The target is a DUF985 domain-containing protein from the Terrabacteria group.

Target sequence: MTHEHAAPSERPELAATLDLAPHPEGGWFRETWRSGVEFEPPGYGSPRPSATAIYYLLVPGERSRWHRVRSAELWLWHSGGPLELRLGGAGPRPAQEVDVVLLGPDVDRGERPQAIVPARTWQTAEPLGAEPVLVTCIVSPGFDYADFEMPQ

Starting binder sequence: MFGEMDFESLEEFAEFVKEFIEAWEKYYEEAKEKGKKELARELKENIEYGKRVYKALKKEIEQ

All structures and binding effects described here, however plausible, are computed predictions rather than measurements.

Trial 1 makes p.Phe2Tyr, p.Glu4Ser and p.Ala23Leu in the starting binder. Phe2 rests on target Pro24, Glu4 lies near the like-charged target Glu149, and Ala23 touches target Pro8. Once these edits are introduced, the predicted interaction weakens. No reliable pose emerges, and no edit can be singled out, so the starting design remains the running best.

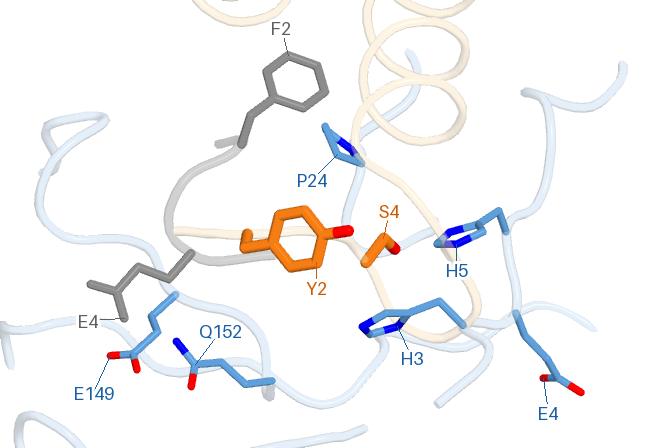
Edits p.Glu4Ser and p.Phe2Tyr overlaid on the earlier pose near target Pro24 and Glu149, with old side chains gray, new ones orange and target residues blue. Dashes in these pictures mark polar contacts in a single prediction; some don't hold up in repeat predictions, and the text doesn't count them.

Trial 2 makes p.Glu12Phe in the binder's first helix, where Glu12 has no steady target contact. The variant is predicted to bind far less strongly than the running best. Its placement is uncertain, and the contacts do not explain the loss.

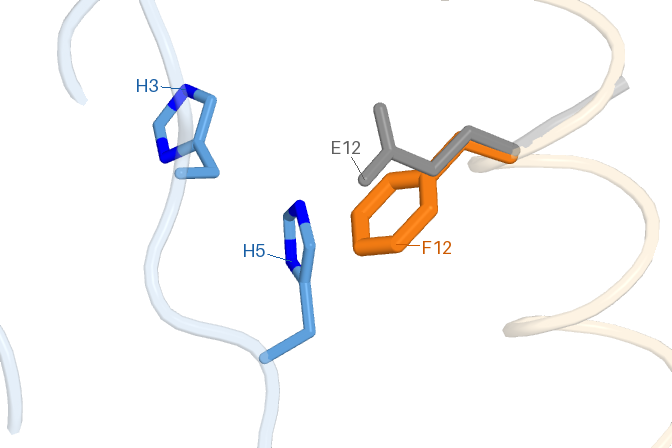
Edit p.Glu12Phe overlaid on the earlier pose near target His3 and His5.

Trial 3 makes p.Phe7Asn in the binder's opening loop, where Phe7 lies against target His5. Predicted affinity goes down sharply. The model cannot place the variant with confidence; a small polar amide may be a poor substitute for a ring beside the histidine.

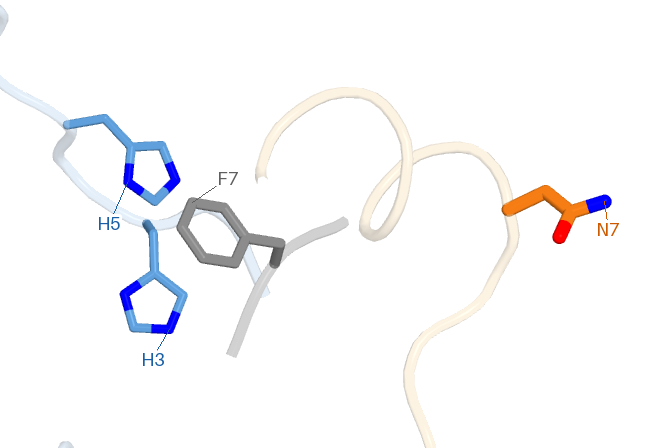
Edit p.Phe7Asn overlaid on the earlier pose near target His3 and His5.

Trial 4 makes p.Phe16Leu in the first helix, where Phe16 meets target His5 and Pro24. The model suggests that this leaves affinity much lower than before. There is no dependable pose. Leucine is still hydrophobic, so the ring's size and flat face probably matter.

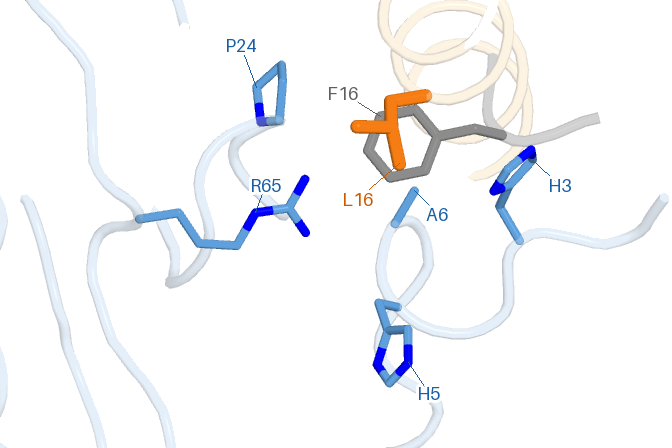
Edit p.Phe16Leu with target His5, Ala6 and Pro24.

Trial 5 makes p.Glu12His, again replacing a glutamate without steady target contacts. Taken alone, the variant may well bind far less tightly than the running best, by prediction. Its pose is unresolved. Since both ring substitutions fare badly, Glu12 may support the binder's own helix or charge balance.

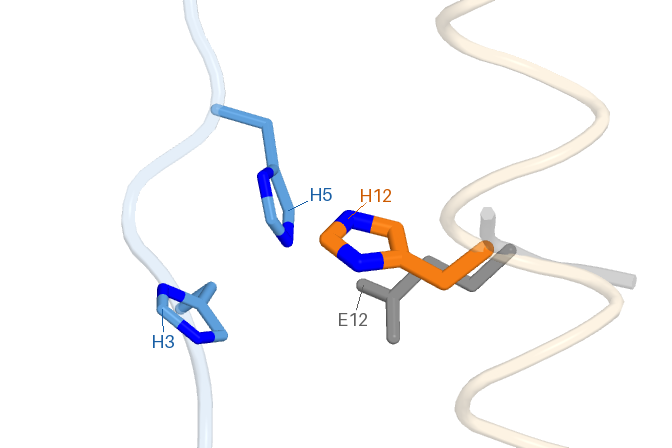
Edit p.Glu12His overlaid on the earlier pose near target His3 and His5.

Trial 6 combines p.Glu12Gln, p.Phe20Arg and p.Glu42Gln. Glu12 has no regular partner, Phe20 nestles among target Pro8, Pro22, His23 and Pro24, and Glu42 touches target Arg30 and Glu31, hydrogen-bonding to the latter's backbone. With these edits, the modelled interaction weakens. No convincing pose forms. A charge in the proline-rich patch is a plausible cause, though it is not isolated.

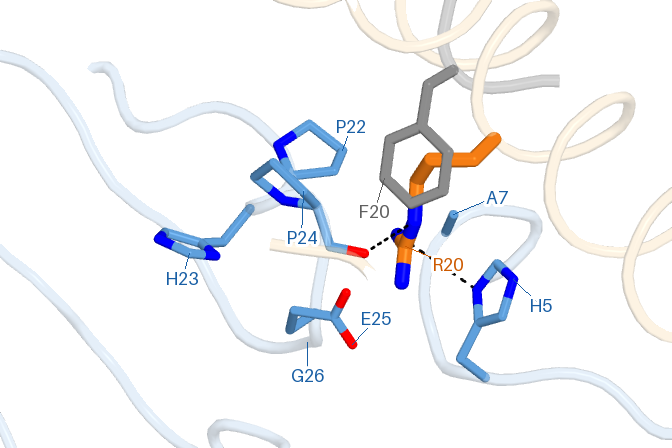
Edit p.Phe20Arg with target Pro22, His23 and Pro24.

Trial 7 makes p.Leu39Tyr in the binder's second helix, where Leu39 touches target Asp19 and Arg30. The variant is predicted to bind more strongly than the running best. Tyr39 lies against target Asp19 and Leu20 and hydrogen-bonds to target Arg11 and the Leu20 backbone. A larger side chain apparently suits this loop, outweighing contacts lost between binder Met1 and target Phe29 and between binder Glu42 and target Glu31. The edit is carried forward.

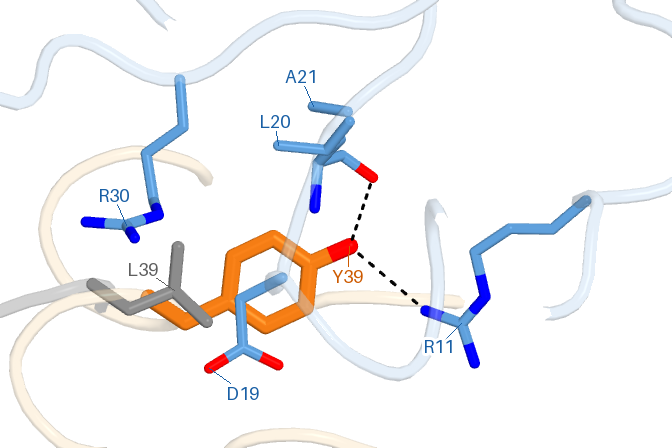
Edit p.Leu39Tyr with target Arg11, Asp19, Leu20 and Arg30.

Trial 8 combines p.Phe2Arg, p.Glu4Gly and p.Glu19Asp. Phe2 covers target Pro24, Glu4 sits near target Glu149 and now hydrogen-bonds to target Gln152, and Glu19 touches target Ala7. Predicted affinity drops steeply. No trustworthy pose remains; losing a ring on proline or loosening the loop with glycine could each contribute.

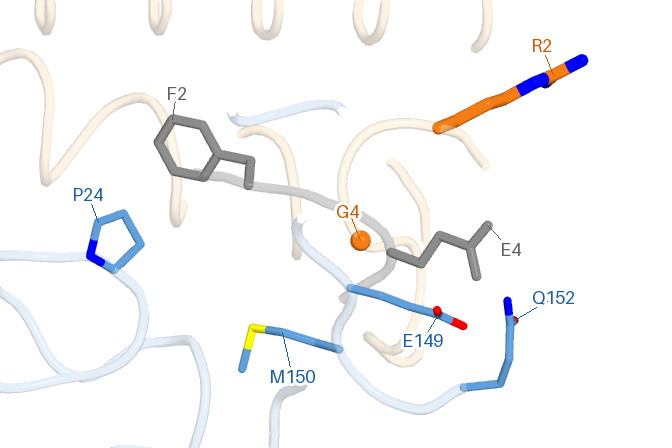
Edits p.Glu4Gly and p.Phe2Arg overlaid on the earlier pose near target Pro24, Glu149 and Gln152.

Trial 9 combines p.Glu4Asp, p.Phe7Ile and p.Glu8Val. Binder Glu4 neighbors target Glu149 and Gln152, while Phe7 and Glu8 only graze target Glu4 and Met1, respectively. The model suggests that these edits leave affinity far lower than before. The variant has no settled placement. Isoleucine and valine branch close to the backbone and might distort the binder's loop.

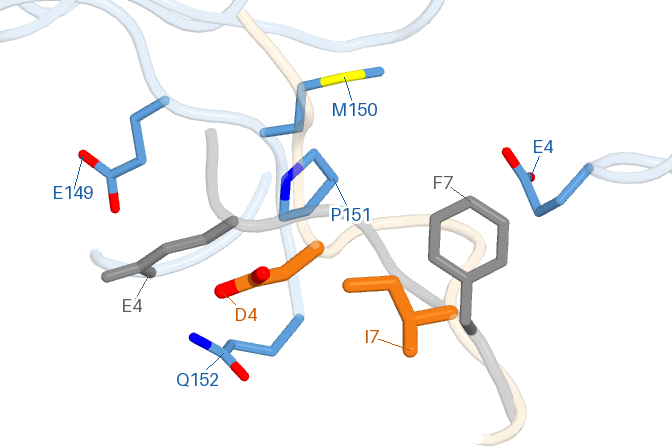
Edits p.Glu4Asp and p.Phe7Ile overlaid on the earlier pose near target Glu4, Glu149 and Gln152.

Trial 10 makes only p.Glu4Asp, shortening the acid near target Glu149 that hydrogen-bonds to target Gln152. Taken alone, this variant is expected to bind about as tightly as the running best. Asp4 touches target Met150 and Gln152, and binder Met5 gains target Pro24. The hydrogen bond seems dispensable, and the previous loss probably involves positions 7 or 8. The edit is not kept.

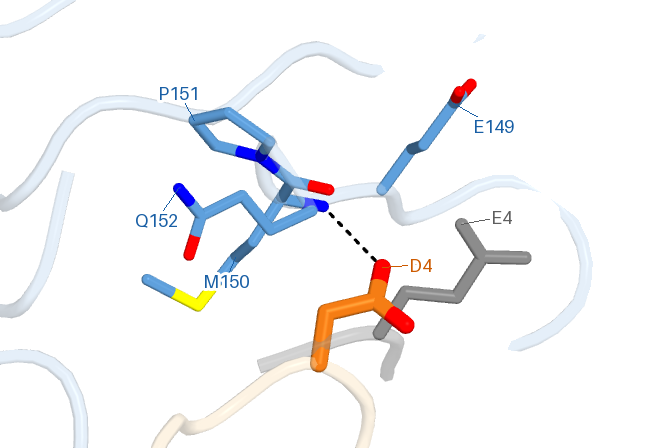
Edit p.Glu4Asp with target Glu149, Met150 and Gln152.

Trial 11 combines p.Met5Leu, p.Phe16Leu and p.Lys36Arg. Met5 touches target Met150, Phe16 meets target Glu4 and Pro24, and Lys36 packs and forms a salt bridge with target Asp19. Once these edits are introduced, the computed interaction weakens. Leu5 moves to target Pro24, Leu16 contacts target His5 and Ala6, and Arg36 keeps only the salt bridge. Given trial 4, removing the Phe16 ring is the likeliest cause.

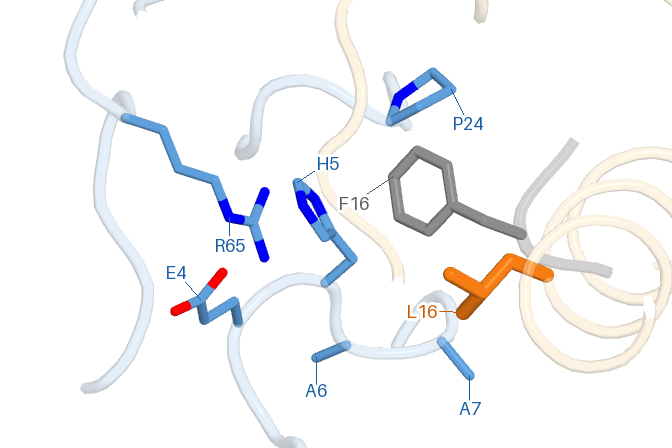
Edit p.Phe16Leu with target Glu4, His5, Ala6 and Pro24.

Trial 12 makes p.Phe20Val, replacing the ring amid target Pro8, Pro22, His23 and Pro24. The variant is predicted to bind less strongly than the running best. Val20 reaches only target Pro8, and the pose shifts. Binder Tyr27 and Tyr39 gain contacts, but binder Met1 and Phe2 leave target Pro24, and Met1 also leaves target Tyr145. The large ring appears to hold the binder in register.

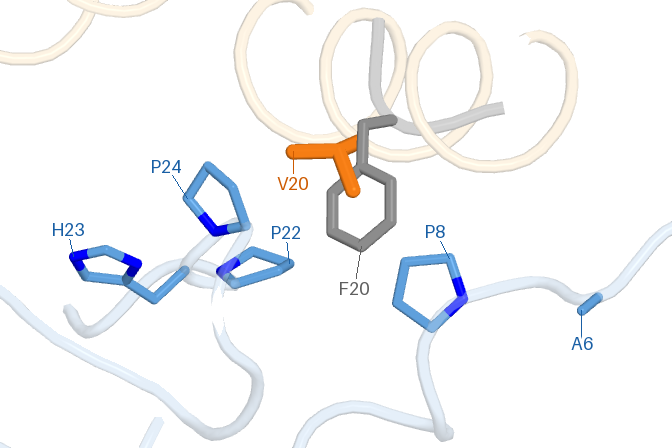
Edit p.Phe20Val with target Pro8, Pro22, His23 and Pro24.

Trial 13 combines p.Glu4Ile, p.Phe7Leu and p.Ala23Ile. Binder Glu4 lies by target Glu149 and Gln152, Phe7 brushes target Glu4, and Ala23 touches target Pro8. Predicted affinity falls a long way. Without a credible pose the cause is open, although every variant replacing Phe7 or enlarging Ala23 has lost ground.

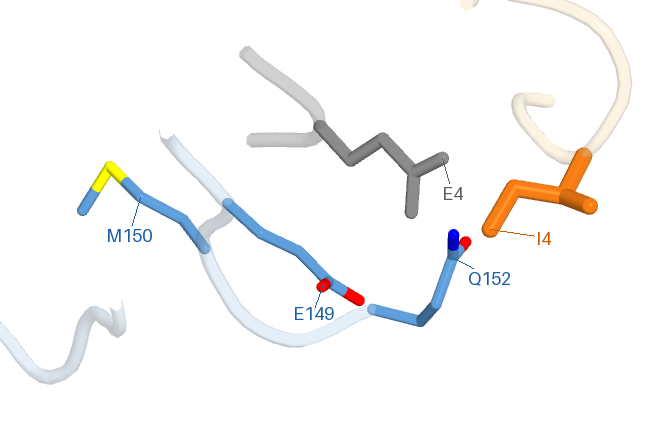
Edit p.Glu4Ile overlaid on the earlier pose near target Glu149, Met150 and Gln152.

Trial 14 combines p.Glu19Asp, p.Tyr39Arg and p.Leu43Ala. Glu19 touches target Ala7, Tyr39 engages target Arg11, Asp19 and Leu20, and Leu43 skims target Ala21. The model suggests that affinity ends up much lower than before. No firm pose results. Arg39 might be repelled by target Arg11 and Arg30, and Ala43 might underfill the binder's core, but neither is tested alone.

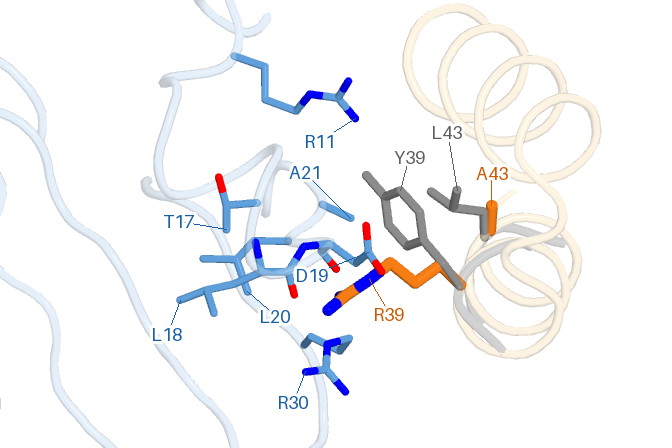
Edits p.Tyr39Arg and p.Leu43Ala overlaid on the earlier pose near target Arg11, Asp19, Leu20 and Ala21.

Trial 15 makes p.Glu42Phe in the second helix, where Glu42 now touches only target Arg30. Taken alone, the variant is predicted to bind far more tightly than the running best. Phe42 spreads over target Phe29, Arg30 and Glu31, and binder Met1 gains target His23 and Phe29. The ring probably covers this strand better while removing an acid near target Glu31, although binder Glu45 now approaches that like charge. The edit is carried forward.

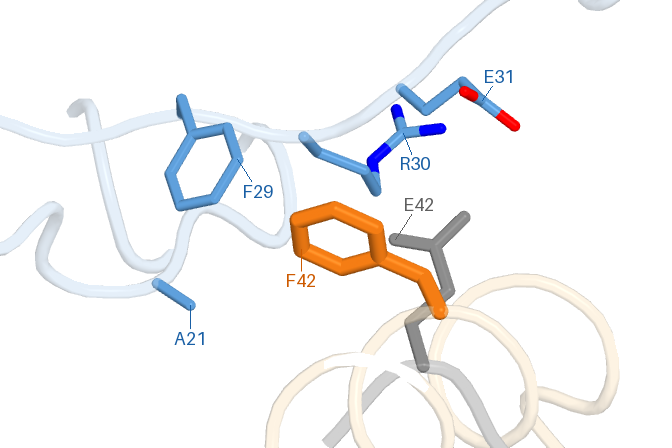
Edit p.Glu42Phe with target Phe29, Arg30 and Glu31.

Trial 16 combines p.Glu4Lys, p.Phe13Lys and p.Asn46Tyr. Neither Glu4 nor Phe13 holds a steady target contact in the running best, while Asn46 hydrogen-bonds to target Tyr145. Once these edits are introduced, the predicted interaction strengthens. Lys4 lies against target Glu149 and makes a backbone-to-backbone hydrogen bond with target Met150, though it nears the like-charged target Arg70. Lys13 has no steady partner, and Tyr46 packs against target Phe29 and Tyr145. Binder Asp6 gains a backbone hydrogen bond to target His5, binder Glu45 forms a salt bridge with target Arg34, and binder Met1 leaves target Phe29. Better charge matching and aromatic packing may both help, but credit cannot be divided. All three edits are carried forward.

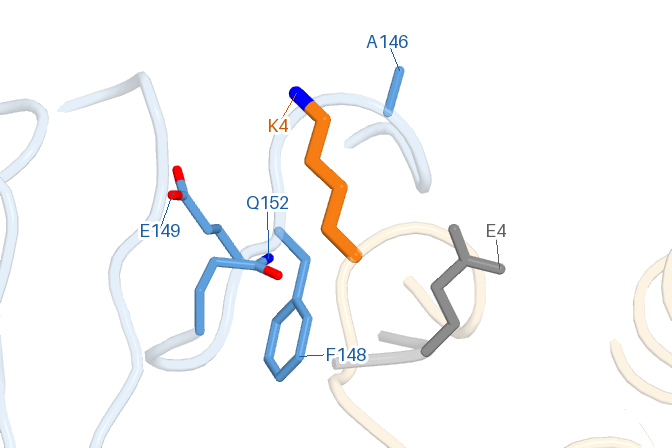
Edit p.Glu4Lys near target Phe148, Glu149 and Gln152, with the old binder overlaid on the new pose.

Trial 17 makes p.Tyr39Phe, at the residue that touches target Asp19 and Leu20 and hydrogen-bonds to target Arg11 and the Leu20 backbone. The variant is predicted to bind about as strongly as the running best. Phe39 loses the hydrogen bonds but packs against target Asp19, Leu20, Ala21 and Arg30, suggesting that the ring matters more than the hydroxyl. Tyr39 stays.

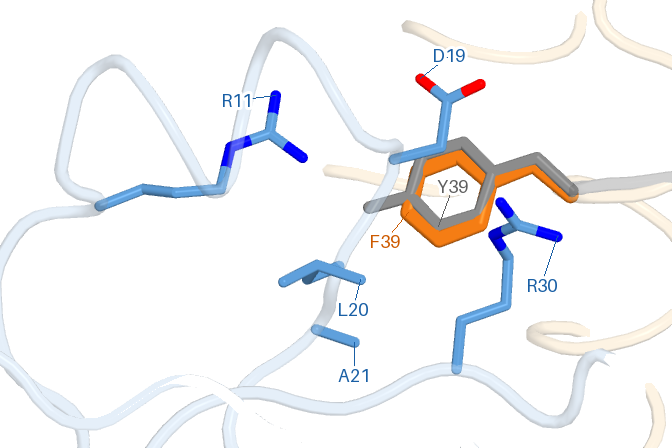
Edit p.Tyr39Phe with target Arg11, Asp19, Leu20, Ala21 and Arg30.

Trial 18 makes p.Glu45Asp, where Glu45 forms a salt bridge with target Arg34 but sits near target Glu31. Predicted affinity stays about the same. Asp45 loses both charge interactions and makes a backbone hydrogen bond to target Tyr145, so the lost attraction and repulsion may roughly cancel. Glu45 stays.

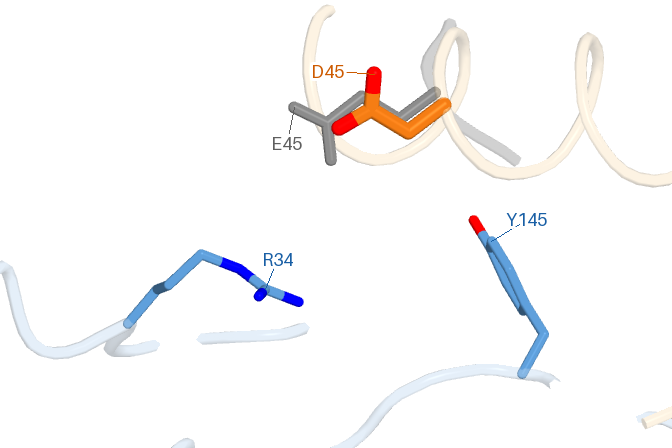
Edit p.Glu45Asp with target Arg34 and Tyr145.

The overall best is the trial 16 design, carrying p.Glu4Lys, p.Phe13Lys, p.Leu39Tyr, p.Glu42Phe and p.Asn46Tyr. It has a confidently modelled interface and is predicted to bind far better than the starting design.

Final binder sequence: MFGKMDFESLEEKAEFVKEFIEAWEKYYEEAKEKGKKEYARFLKEYIEYGKRVYKALKKEIEQ

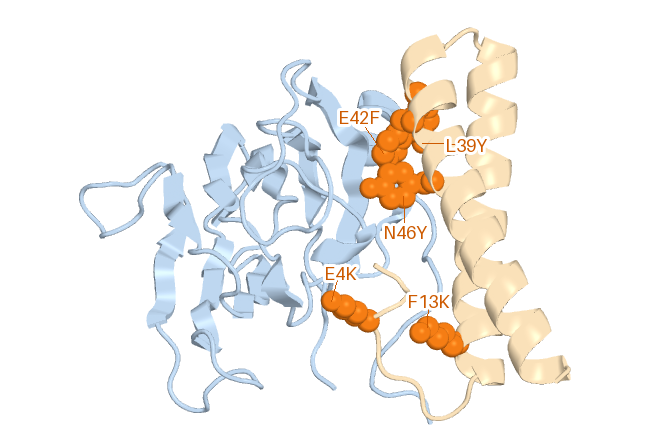
The final complex, with the target pale blue, the binder pale orange and side chains that differ from the start as orange spheres.

The predictions favor a binder that lays aromatic rings across this target's loops and adjoining strand. In the first helix, binder Phe16 and Phe20 cover the region around target Pro24, and smaller aliphatic replacements fare worse. Binder Trp24 and Tyr27, never varied, extend that surface over target Pro22. In the second helix, the predictions favor tyrosine or phenylalanine at 39 against target Asp19 and Leu20, and phenylalanine at 42 over target Phe29 to Glu31, the largest gain from a single edit. Binder Tyr46 against target Phe29 and Tyr145, and binder Lys4 beside target Glu149, are supported only as a package with Lys13.

Salt bridges from binder Glu30 to target Arg11 and binder Lys36 to target Asp19 persist at the edge, while either acid serves at binder position 45. The predictions argue against replacing binder Phe7 or putting a ring at 12, despite their sparse contacts. Arginine at binder positions 2, 20 or 39 and extra bulk at 23 are also best avoided, though that evidence comes only from combined edits.